The target is Dpo_7c01680, a UPF0102 family protein from Desulfobacteraceae, and the sequence used here may be just one domain of it. The binding site runs from the end of a helix, through a turn, onto neighbouring strands and loops.

Target sequence: MTQYRKQLGRSGEQEAVRHLIESGYTIVETNYTTRFAEIDIIAATQDCLVFVEVKARTSLKKGLPKEAVHAAKQHKIIQAARQFLKTQPSTAWRHIRFDVMEIFFEPAQTRINHIPHAFHIG

Starting design, a 91-residue minibinder: ESALEEARRALRELVRLIRRHPREARRQARITARYFPNPAVRAFFAAVARGSSEIRRRMEAVLRELEGASRRSLRKFINFLRAHQRILEAQ

Modelled complex:
Amino acid sequence: MTQYRKQLGRSGEQEAVRHLIESGYTIVETNYTTRFAEIDIIAATQDCLVFVEVKARTSLKKGLPKEAVHAAKQHKIIQAARQFLKTQPSTAWRHIRFDVMEIFFEPAQTRINHIPHAFHIG
Amino acid sequence: ESALEEARRALRELVRLIRRHPREARRQARITARYFPNPAVRAFFAAVARGSSEIRRRMEAVLRELEGASRRSLRKFINFLRAHQRILEAQ
Repeated sequence: MTQYRKQLGRSGEQEAVRHLIESGYTIVETNYTTRFAEIDIIAATQDCLVFVEVKARTSLKKGLPKEAVHAAKQHKIIQAARQFLKTQPSTAWRHIRFDVMEIFFEPAQTRINHIPHAFHIG
Repeated sequence: ESALEEARRALRELVRLIRRHPREARRQARITARYFPNPAVRAFFAAVARGSSEIRRRMEAVLRELEGASRRSLRKFINFLRAHQRILEAQ
């Protein structure tokens, strides 16, 4: 069970990385860990730095209570992103973006739903 | 300037930056060499990841591949190269 969950997460991140590179992104970091949160992938395209949350699953079953949980996690990811940004020259990136990538491992094929601009610093 | 010439310029500039930032360039190249669709581009980044003397030769192979690329593919490649350059310049 624990081995299976680790394998699923790893496979999901690998699929996300492949998709991003095929779409023209460069990978800056994977599994960037802070005391606030872990950011699954930090990627870049042109002058845009993109923080990506990867959700891997085998089913499209119903979601959780949405706004309170989503907002709290968004806040933690934003705090982790700000920590990363302190390592960057202030002029390096013109745009910052937060994306979600949903990876569905289905019997016939793997499906990817890339949701750009999933949330904002706000 | 055409998309082809822009892509060529961006790749040559990337090679210059790789030489100035070899540790970060090797780290980034390991990921790209594994997943990039085009075999010539994978071979170029594999040479970068190894710190190989073949980097210039592999660059020339990529430049040849660009002549046959669609405008859409060239634009995607330019975006990729520019992001890569920014990552190295941030060092």

The binder's second helix and the following loop cover the target's Val17, Arg18, Ile21, Glu22 and Ile27 to Glu29. Its fifth helix lies across the target's Glu22 to Val28 and reaches Ala44 to Asp47, Pro89, Ala92 and Trp93.

Every structure and binding outcome here is computed, and nothing has been measured. Each candidate is made from, and compared with, the best design so far, called the parent.

## Candidate 1: position 80

The predicted interaction between the target and the p.Phe80Arg variant suffers badly. In the parent, Phe80 on the fifth helix rests against the target's Gly24 and Thr26, and its backbone hydrogen-bonds to Thr26. With arginine, no reliable binding pose emerges. Glycine leaves the backbone exposed, and a flat ring probably covers that surface better than a flexible, charged chain.

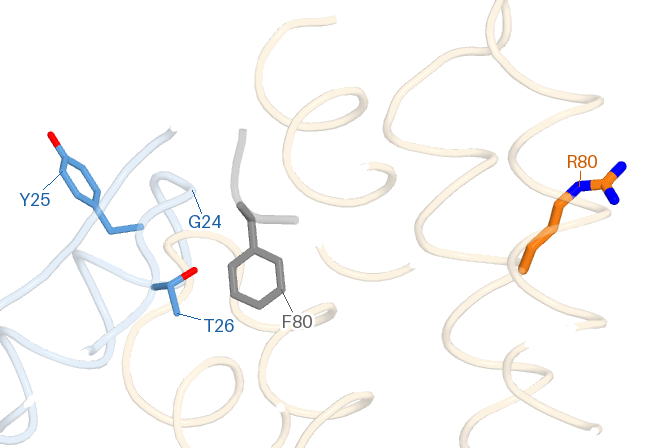
The p.Phe80Arg variant overlaid on the parent's pose near the target's Gly24, Tyr25 and Thr26, with the old side chain gray, the new one orange and target residues blue. Only one of the repeated predictions is pictured each time, with dashes for its possible hydrogen bonds; some don't hold up in repeat predictions, and the text doesn't count them.

## Candidate 2: positions 27 and 28

The p.Arg27Leu/p.Gln28Met substitutions sharply reduce predicted affinity. Both original residues sit on the second helix and hydrogen-bond to the backbone of the target's Val28, while Arg27 also forms a salt bridge with the target's Glu29. Leucine and methionine side chains can do neither job, which may be why the complex cannot be modelled with confidence. The share of each mutation is unknown.

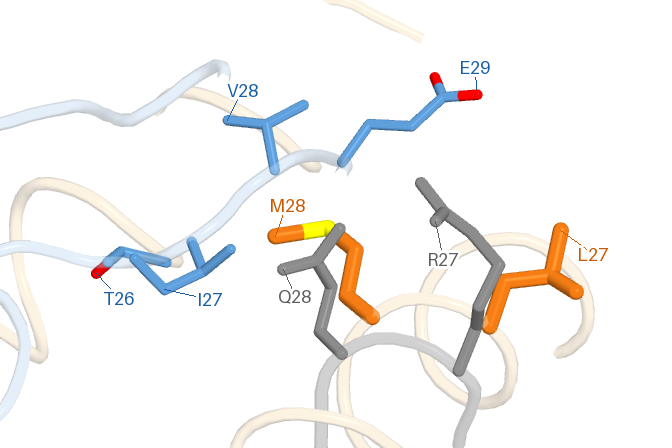
The p.Arg27Leu/p.Gln28Met mutations beside the target's Thr26, Ile27, Val28 and Glu29.

## Candidate 3: positions 36 and 79

The predicted effect of p.Phe36Leu/p.Asn79Asp is weaker binding. Leu36, in the binder's loop, still leans on the target's Ile21. Asp79, on the fifth helix, keeps a hydrogen bond and packing with the target's Gln46 but loses the backbone-to-backbone bond.

Elsewhere, the binder's Phe80 gains a backbone bond with the target's Gly24, while its Pro37 leaves the target's Glu22 and its Arg86 loses the bond to the target's Ala92. The fit seems to shift, and either mutation could be responsible.

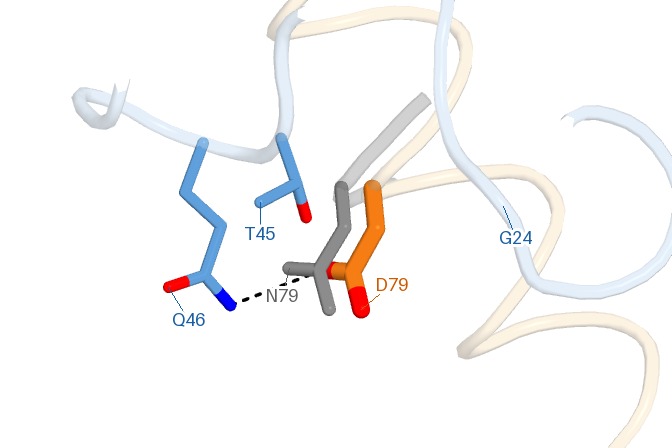
The p.Asn79Asp mutation with the target's Gly24, Thr45 and Gln46.

## Candidate 4: positions 32 and 36

The p.Thr32Ala/p.Phe36Leu variant is one to drop, with much poorer predicted binding and no dependable pose. In the parent, Thr32 on the second helix grazes the target's Ile21, and Phe36 presses against it. Shrinking both may leave this hydrophobic side chain poorly covered. Leu36 still allowed a pose in the previous candidate, which casts suspicion on Ala32 or the combination.

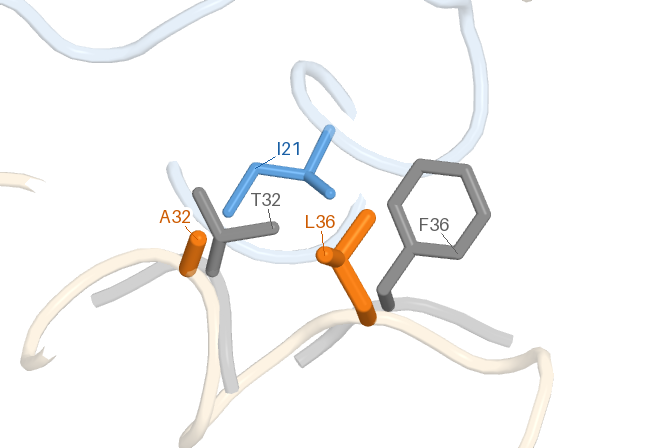
The p.Thr32Ala/p.Phe36Leu mutations around the target's Ile21.

## Candidate 5: position 36

The p.Phe36Tyr variant is predicted to bind about as strongly as the parent. Tyrosine meets the target's Ile21 just as phenylalanine does. The ring appears to supply what this contact needs, and the added hydroxyl brings no evident benefit, so Phe36 stays.

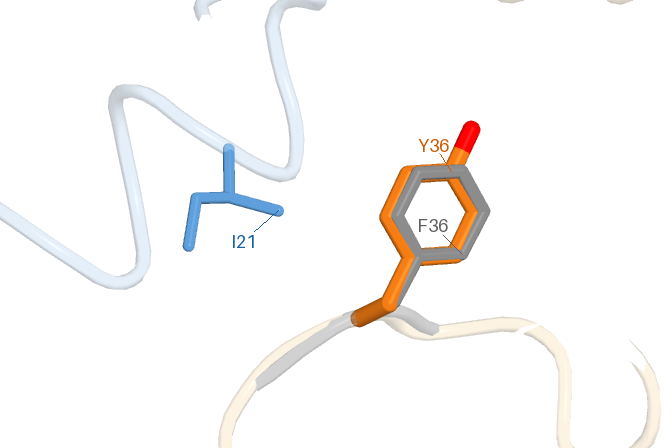
The p.Phe36Tyr mutation next to the target's Ile21.

## Candidate 6: position 87

Within the binder, p.Ile87Val increases predicted affinity. Ile87, on the fifth helix, touches the target's Thr26, Val28 and Trp93, whereas valine keeps Val28 and Trp93 and lets go of Thr26. A lost contact does not explain a gain, though a shorter hydrophobic side chain may let the helix settle more comfortably. This variant becomes the parent.

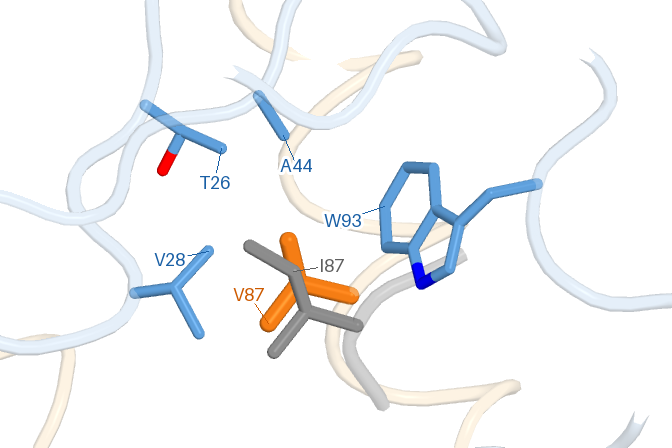
The p.Ile87Val mutation among the target's Thr26, Val28, Ala44 and Trp93.

## Candidate 7: position 76

The modelled interaction between the target and the p.Lys76Gln variant is essentially unaffected. Lys76, on the fifth helix, hydrogen-bonds to the backbone of the target's Glu22 and touches Ser23, while glutamine makes no lasting contact. Lysine suits the exposed carbonyls at the end of a helix, yet this bond appears dispensable. The parent keeps Lys76.

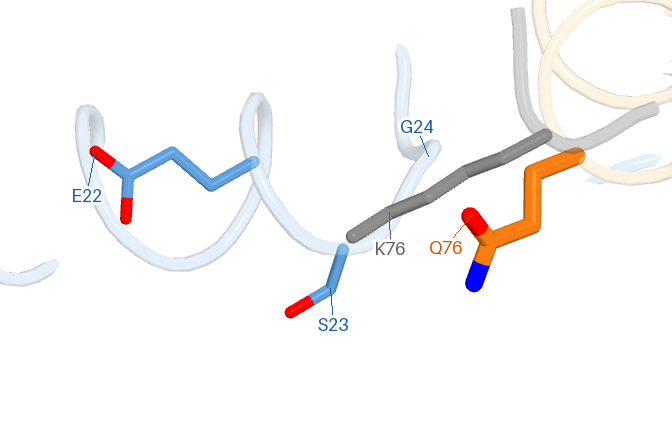
The p.Lys76Gln mutation near the target's Glu22, Ser23 and Gly24.

## Candidate 8: position 34

The p.Arg34Leu substitution is roughly neutral for predicted affinity and is not kept. Arg34, on the second helix, only brushes the target's Gln14, and leucine has no consistent partner. There seems to be little to lose at this edge of the site.

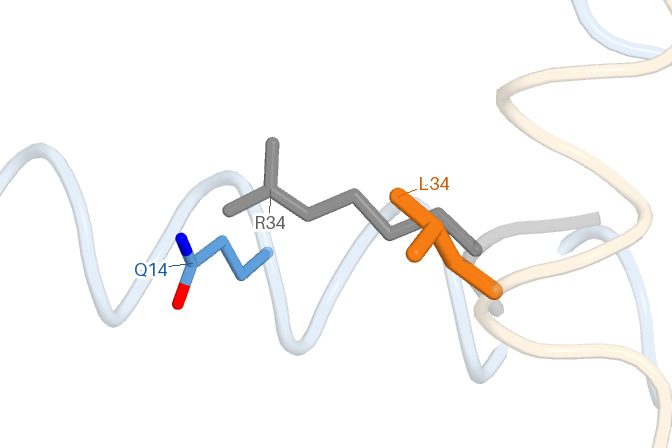
The p.Arg34Leu mutation and the target's Gln14.

## Candidate 9: positions 34 and 86

With p.Arg34His/p.Arg86Tyr, binding is expected to get weaker. His34 gives up the faint contact with the target's Gln14. On the fifth helix, Arg86 hydrogen-bonds to the backbone of the target's Gln46 and Ala92 and lies against Asp47 and Trp93. Tyrosine still touches these residues and bonds to Ala92, but loses the Gln46 bond and the positive charge beside Asp47.

Since position 34 tolerated leucine, Tyr86 is the likelier cause, although it is not tested alone.

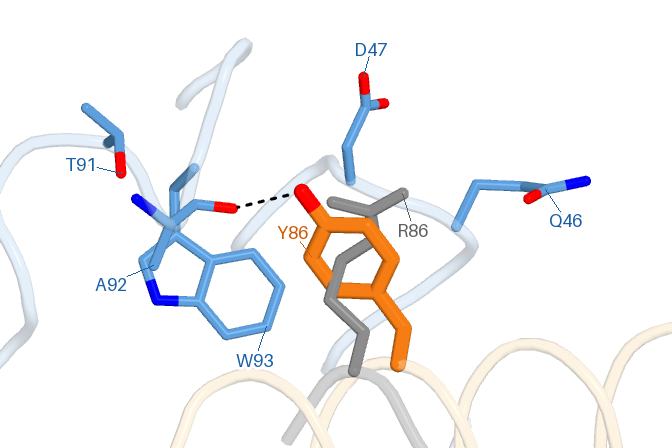
The p.Arg86Tyr mutation with the target's Gln46, Asp47, Thr91, Ala92 and Trp93.

## Candidate 10: position 37

The p.Pro37Ser variant is set aside, as it is predicted to bind far worse. Pro37 sits in the loop after the second helix and rests on the target's Glu22, and with serine no convincing pose is found. Proline restricts the backbone, so besides making its own contact it may hold the neighbouring Tyr35 and Phe36 in place against the target's Ile21.

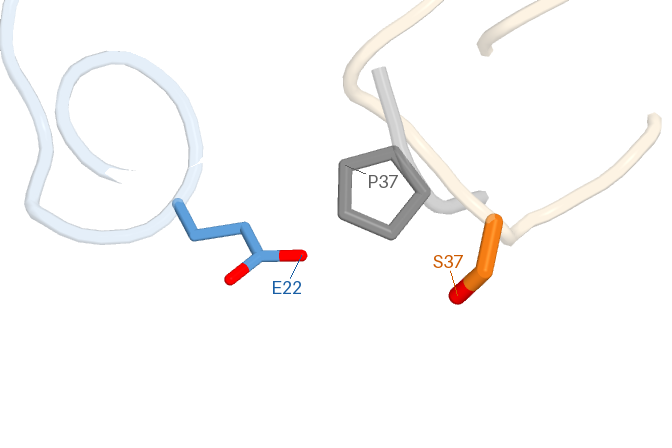
The p.Pro37Ser variant overlaid on the parent's pose beside the target's Glu22.

## Candidate 11: positions 80 and 90

The p.Phe80Leu/p.Ala90Lys variant binds much less strongly than the parent in the predictions. Phe80 here spans the target's Gly24, Tyr25 and Thr26, while leucine keeps only Gly24, adding a backbone bond to it. Near the end of the fifth helix, Ala90 skims the target's Gln88, Pro89 and Ala92, whereas lysine bonds to the Ala92 backbone and packs against Ala92 and Trp93.

The binder's Arg86 also gains a salt bridge with the target's Asp47, but its Gln28 loses hold of the target's Val28. The new polar contacts evidently fall short. Losing the ring is a plausible cause, though Lys90 may contribute.

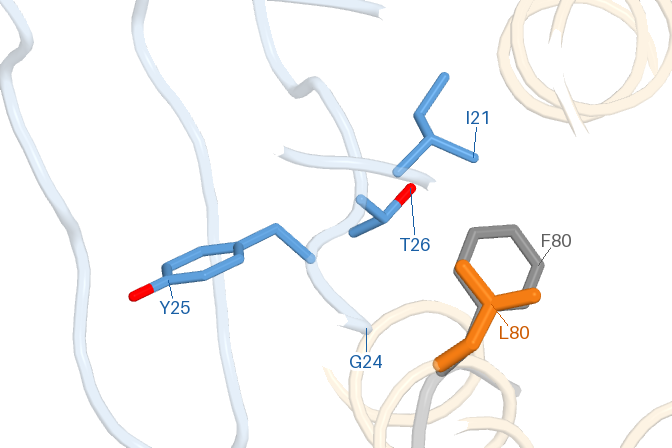
The p.Phe80Leu mutation with the target's Ile21, Gly24, Tyr25 and Thr26.

## Candidate 12: positions 36 and 79

Within the binder, p.Phe36Val/p.Asn79Pro decreases predicted affinity. Valine hardly reaches the target's Ile21. Asn79, which in this parent just grazes the target's Gly24, gives way to a proline against the target's Gln46. The binder's Gln28, Pro37 and Phe80 also lose their packing on the target's Val28, Glu22 and Thr26, respectively. Both a smaller side chain at 36 and a helix-distorting proline could loosen the fit.

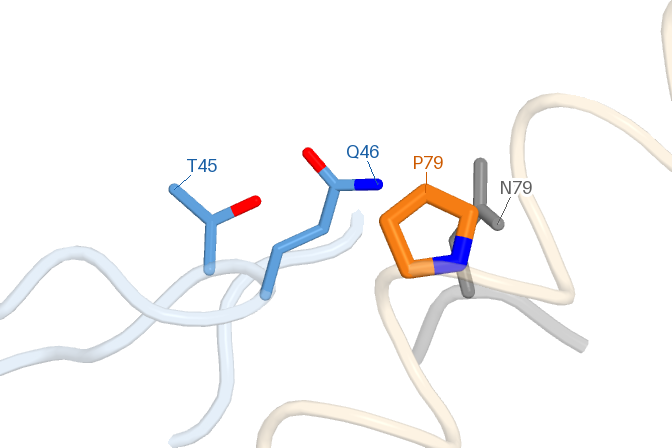
The p.Asn79Pro mutation near the target's Thr45 and Gln46.

## Candidate 13: positions 36 and 80

The computed interaction between the target and the p.Phe36Ala/p.Phe80Asp variant suffers severely, leaving no trustworthy pose. One ring is removed from the target's Ile21 and the other from its Gly24 to Thr26 stretch. Alanine offers little hydrophobic surface, and aspartate's charge is costly to bury. Their effects cannot be separated, but the result fits the earlier losses involving these positions.

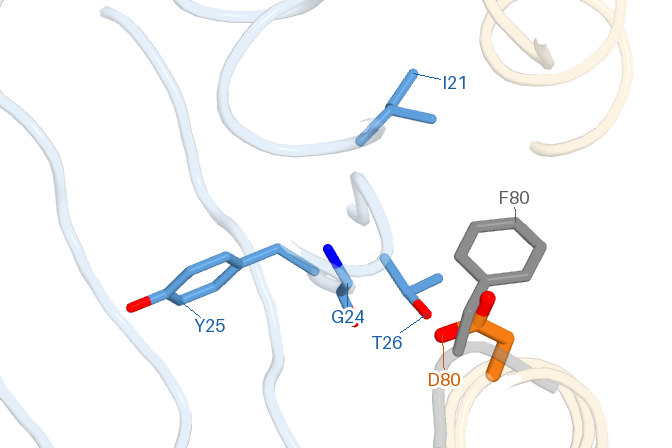
The p.Phe80Asp mutation with the target's Ile21, Gly24, Tyr25 and Thr26.

## Candidate 14: positions 79 and 84

The p.Asn79Arg/p.His84Ser substitutions enhance predicted affinity, and this variant becomes the parent. On the fifth helix, Arg79 lies against the target's Gln46, in place of asparagine's glancing contact with Gly24. Ser84 hydrogen-bonds to the target's Thr26, as histidine did.

Arginine offers reach and suits a helix, while serine keeps the bond with less bulk, so either could help. Pro79 also touched Gln46 in a poorer candidate, so that contact alone is no guarantee.

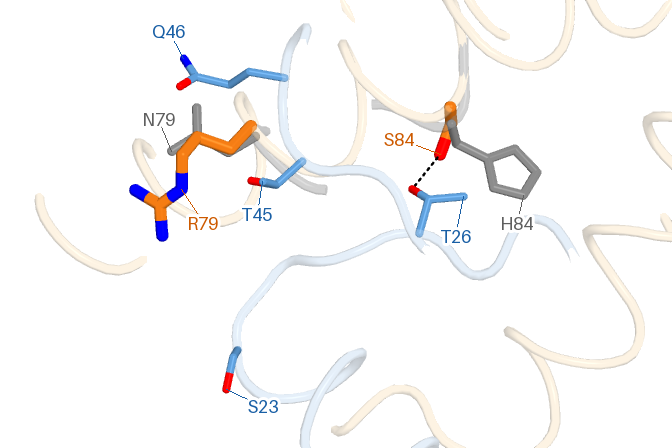
The p.Asn79Arg/p.His84Ser mutations with the target's Ser23, Thr26, Thr45 and Gln46.

## Candidate 15: position 76

The predicted effect of p.Lys76Arg is neither stronger nor weaker binding, so lysine stays. Arginine preserves the bond to the backbone of the target's Glu22 and the contact with Ser23, losing only the one with Gly24. Together with the glutamine result, this suggests a forgiving position.

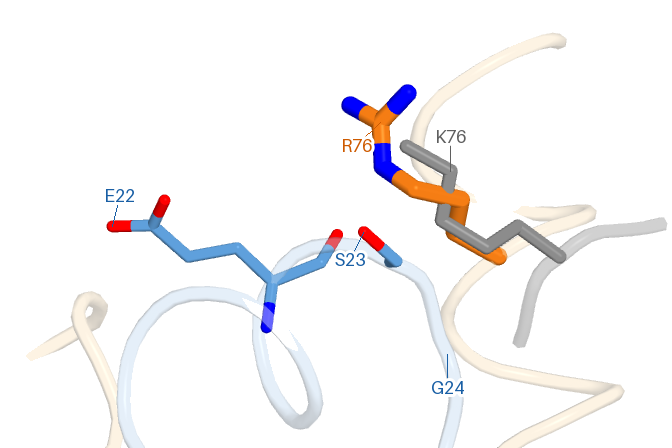
The p.Lys76Arg mutation beside the target's Glu22, Ser23 and Gly24.

## Candidate 16: position 54

The p.Glu54Asp variant brings no real gain or loss in predicted binding and is not kept. Position 54 is on the fourth helix, where neither residue engages the target. Shortening a side chain there while keeping its charge would be expected to matter little.

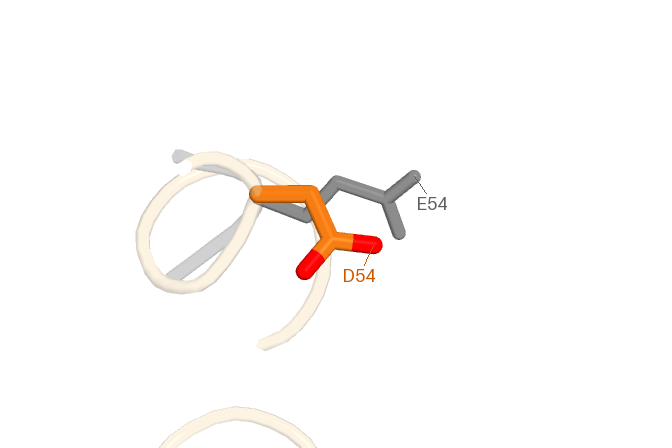
The p.Glu54Asp mutation, with no target residue close enough to draw.

## Candidate 17: positions 56 and 58

The p.Arg56Glu/p.Arg58Gly variant is expected to bind about as strongly as the parent, which is retained. These fourth-helix positions have no persistent target contact before or after. That probably explains why even a charge reversal and a helix-weakening glycine pass without much effect.

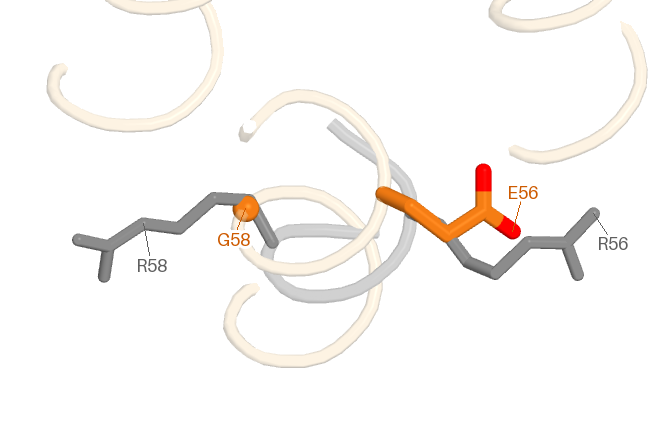
The p.Arg56Glu/p.Arg58Gly mutations, with no target residue close enough to draw.

## Candidate 18: position 24

Within the binder, p.Glu24Gln leaves predicted affinity about the same and is not adopted. Neither residue at this second-helix position holds a contact with the target. The binder's Val87 gains packing on the target's Val28, while its Arg27 loses the bond to that residue's backbone and its Ala90 leaves the target's Pro89. These small shifts may offset one another.

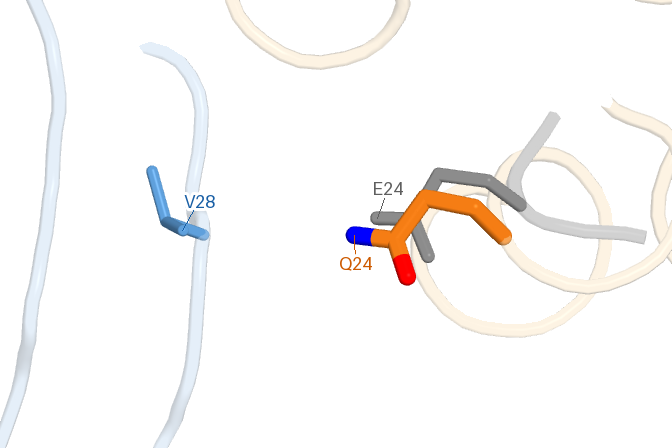
The p.Glu24Gln mutation near the target's Val28.

## What the target wants from a binder

The best design is candidate 14, carrying p.Asn79Arg/p.His84Ser/p.Ile87Val. It is predicted to bind far better than the starting design, with a confidently modelled interface.

Final sequence: ESALEEARRALRELVRLIRRHPREARRQARITARYFPNPAVRAFFAAVARGSSEIRRRMEAVLRELEGASRRSLRKFIRFLRASQRVLEAQ

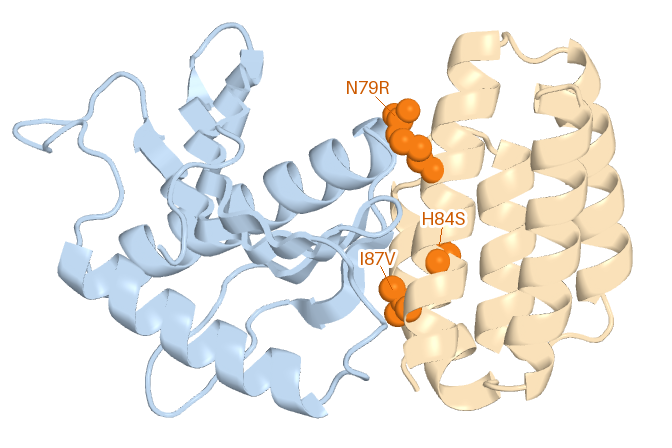
The final complex, with the target pale blue, the binder pale orange and side chains that differ from the start shown as orange spheres.

The predictions favor hydrophobic cover over the end of the target's helix and the adjoining turn. That means keeping the binder's Phe80 over the target's Gly24 and Thr26, an aromatic ring at binder position 36 against the target's Ile21, and the binder's Pro37 beside the target's Glu22. The binder's Ile31 and Tyr35 add packing but were never varied.

Around that cover, the models favor polar side chains that reach the target's backbone and acidic groups: the binder's Arg27 at the target's Val28 and Glu29, and its Arg86 at the target's Asp47 and Ala92. The evidence for both comes from paired mutations. The fifth helix does better with a compact valine at 87, against the target's Trp93, and with Arg79 and Ser84 together, facing the target's Gln46 and Thr26.

Binder positions 24, 34, 54, 56, 58 and 76 tolerate change without predicted gain. The predictions argue against putting a charge at 80, shrinking the rings at 36 or 80, replacing the proline at 37, or making 27 and 28 hydrophobic together.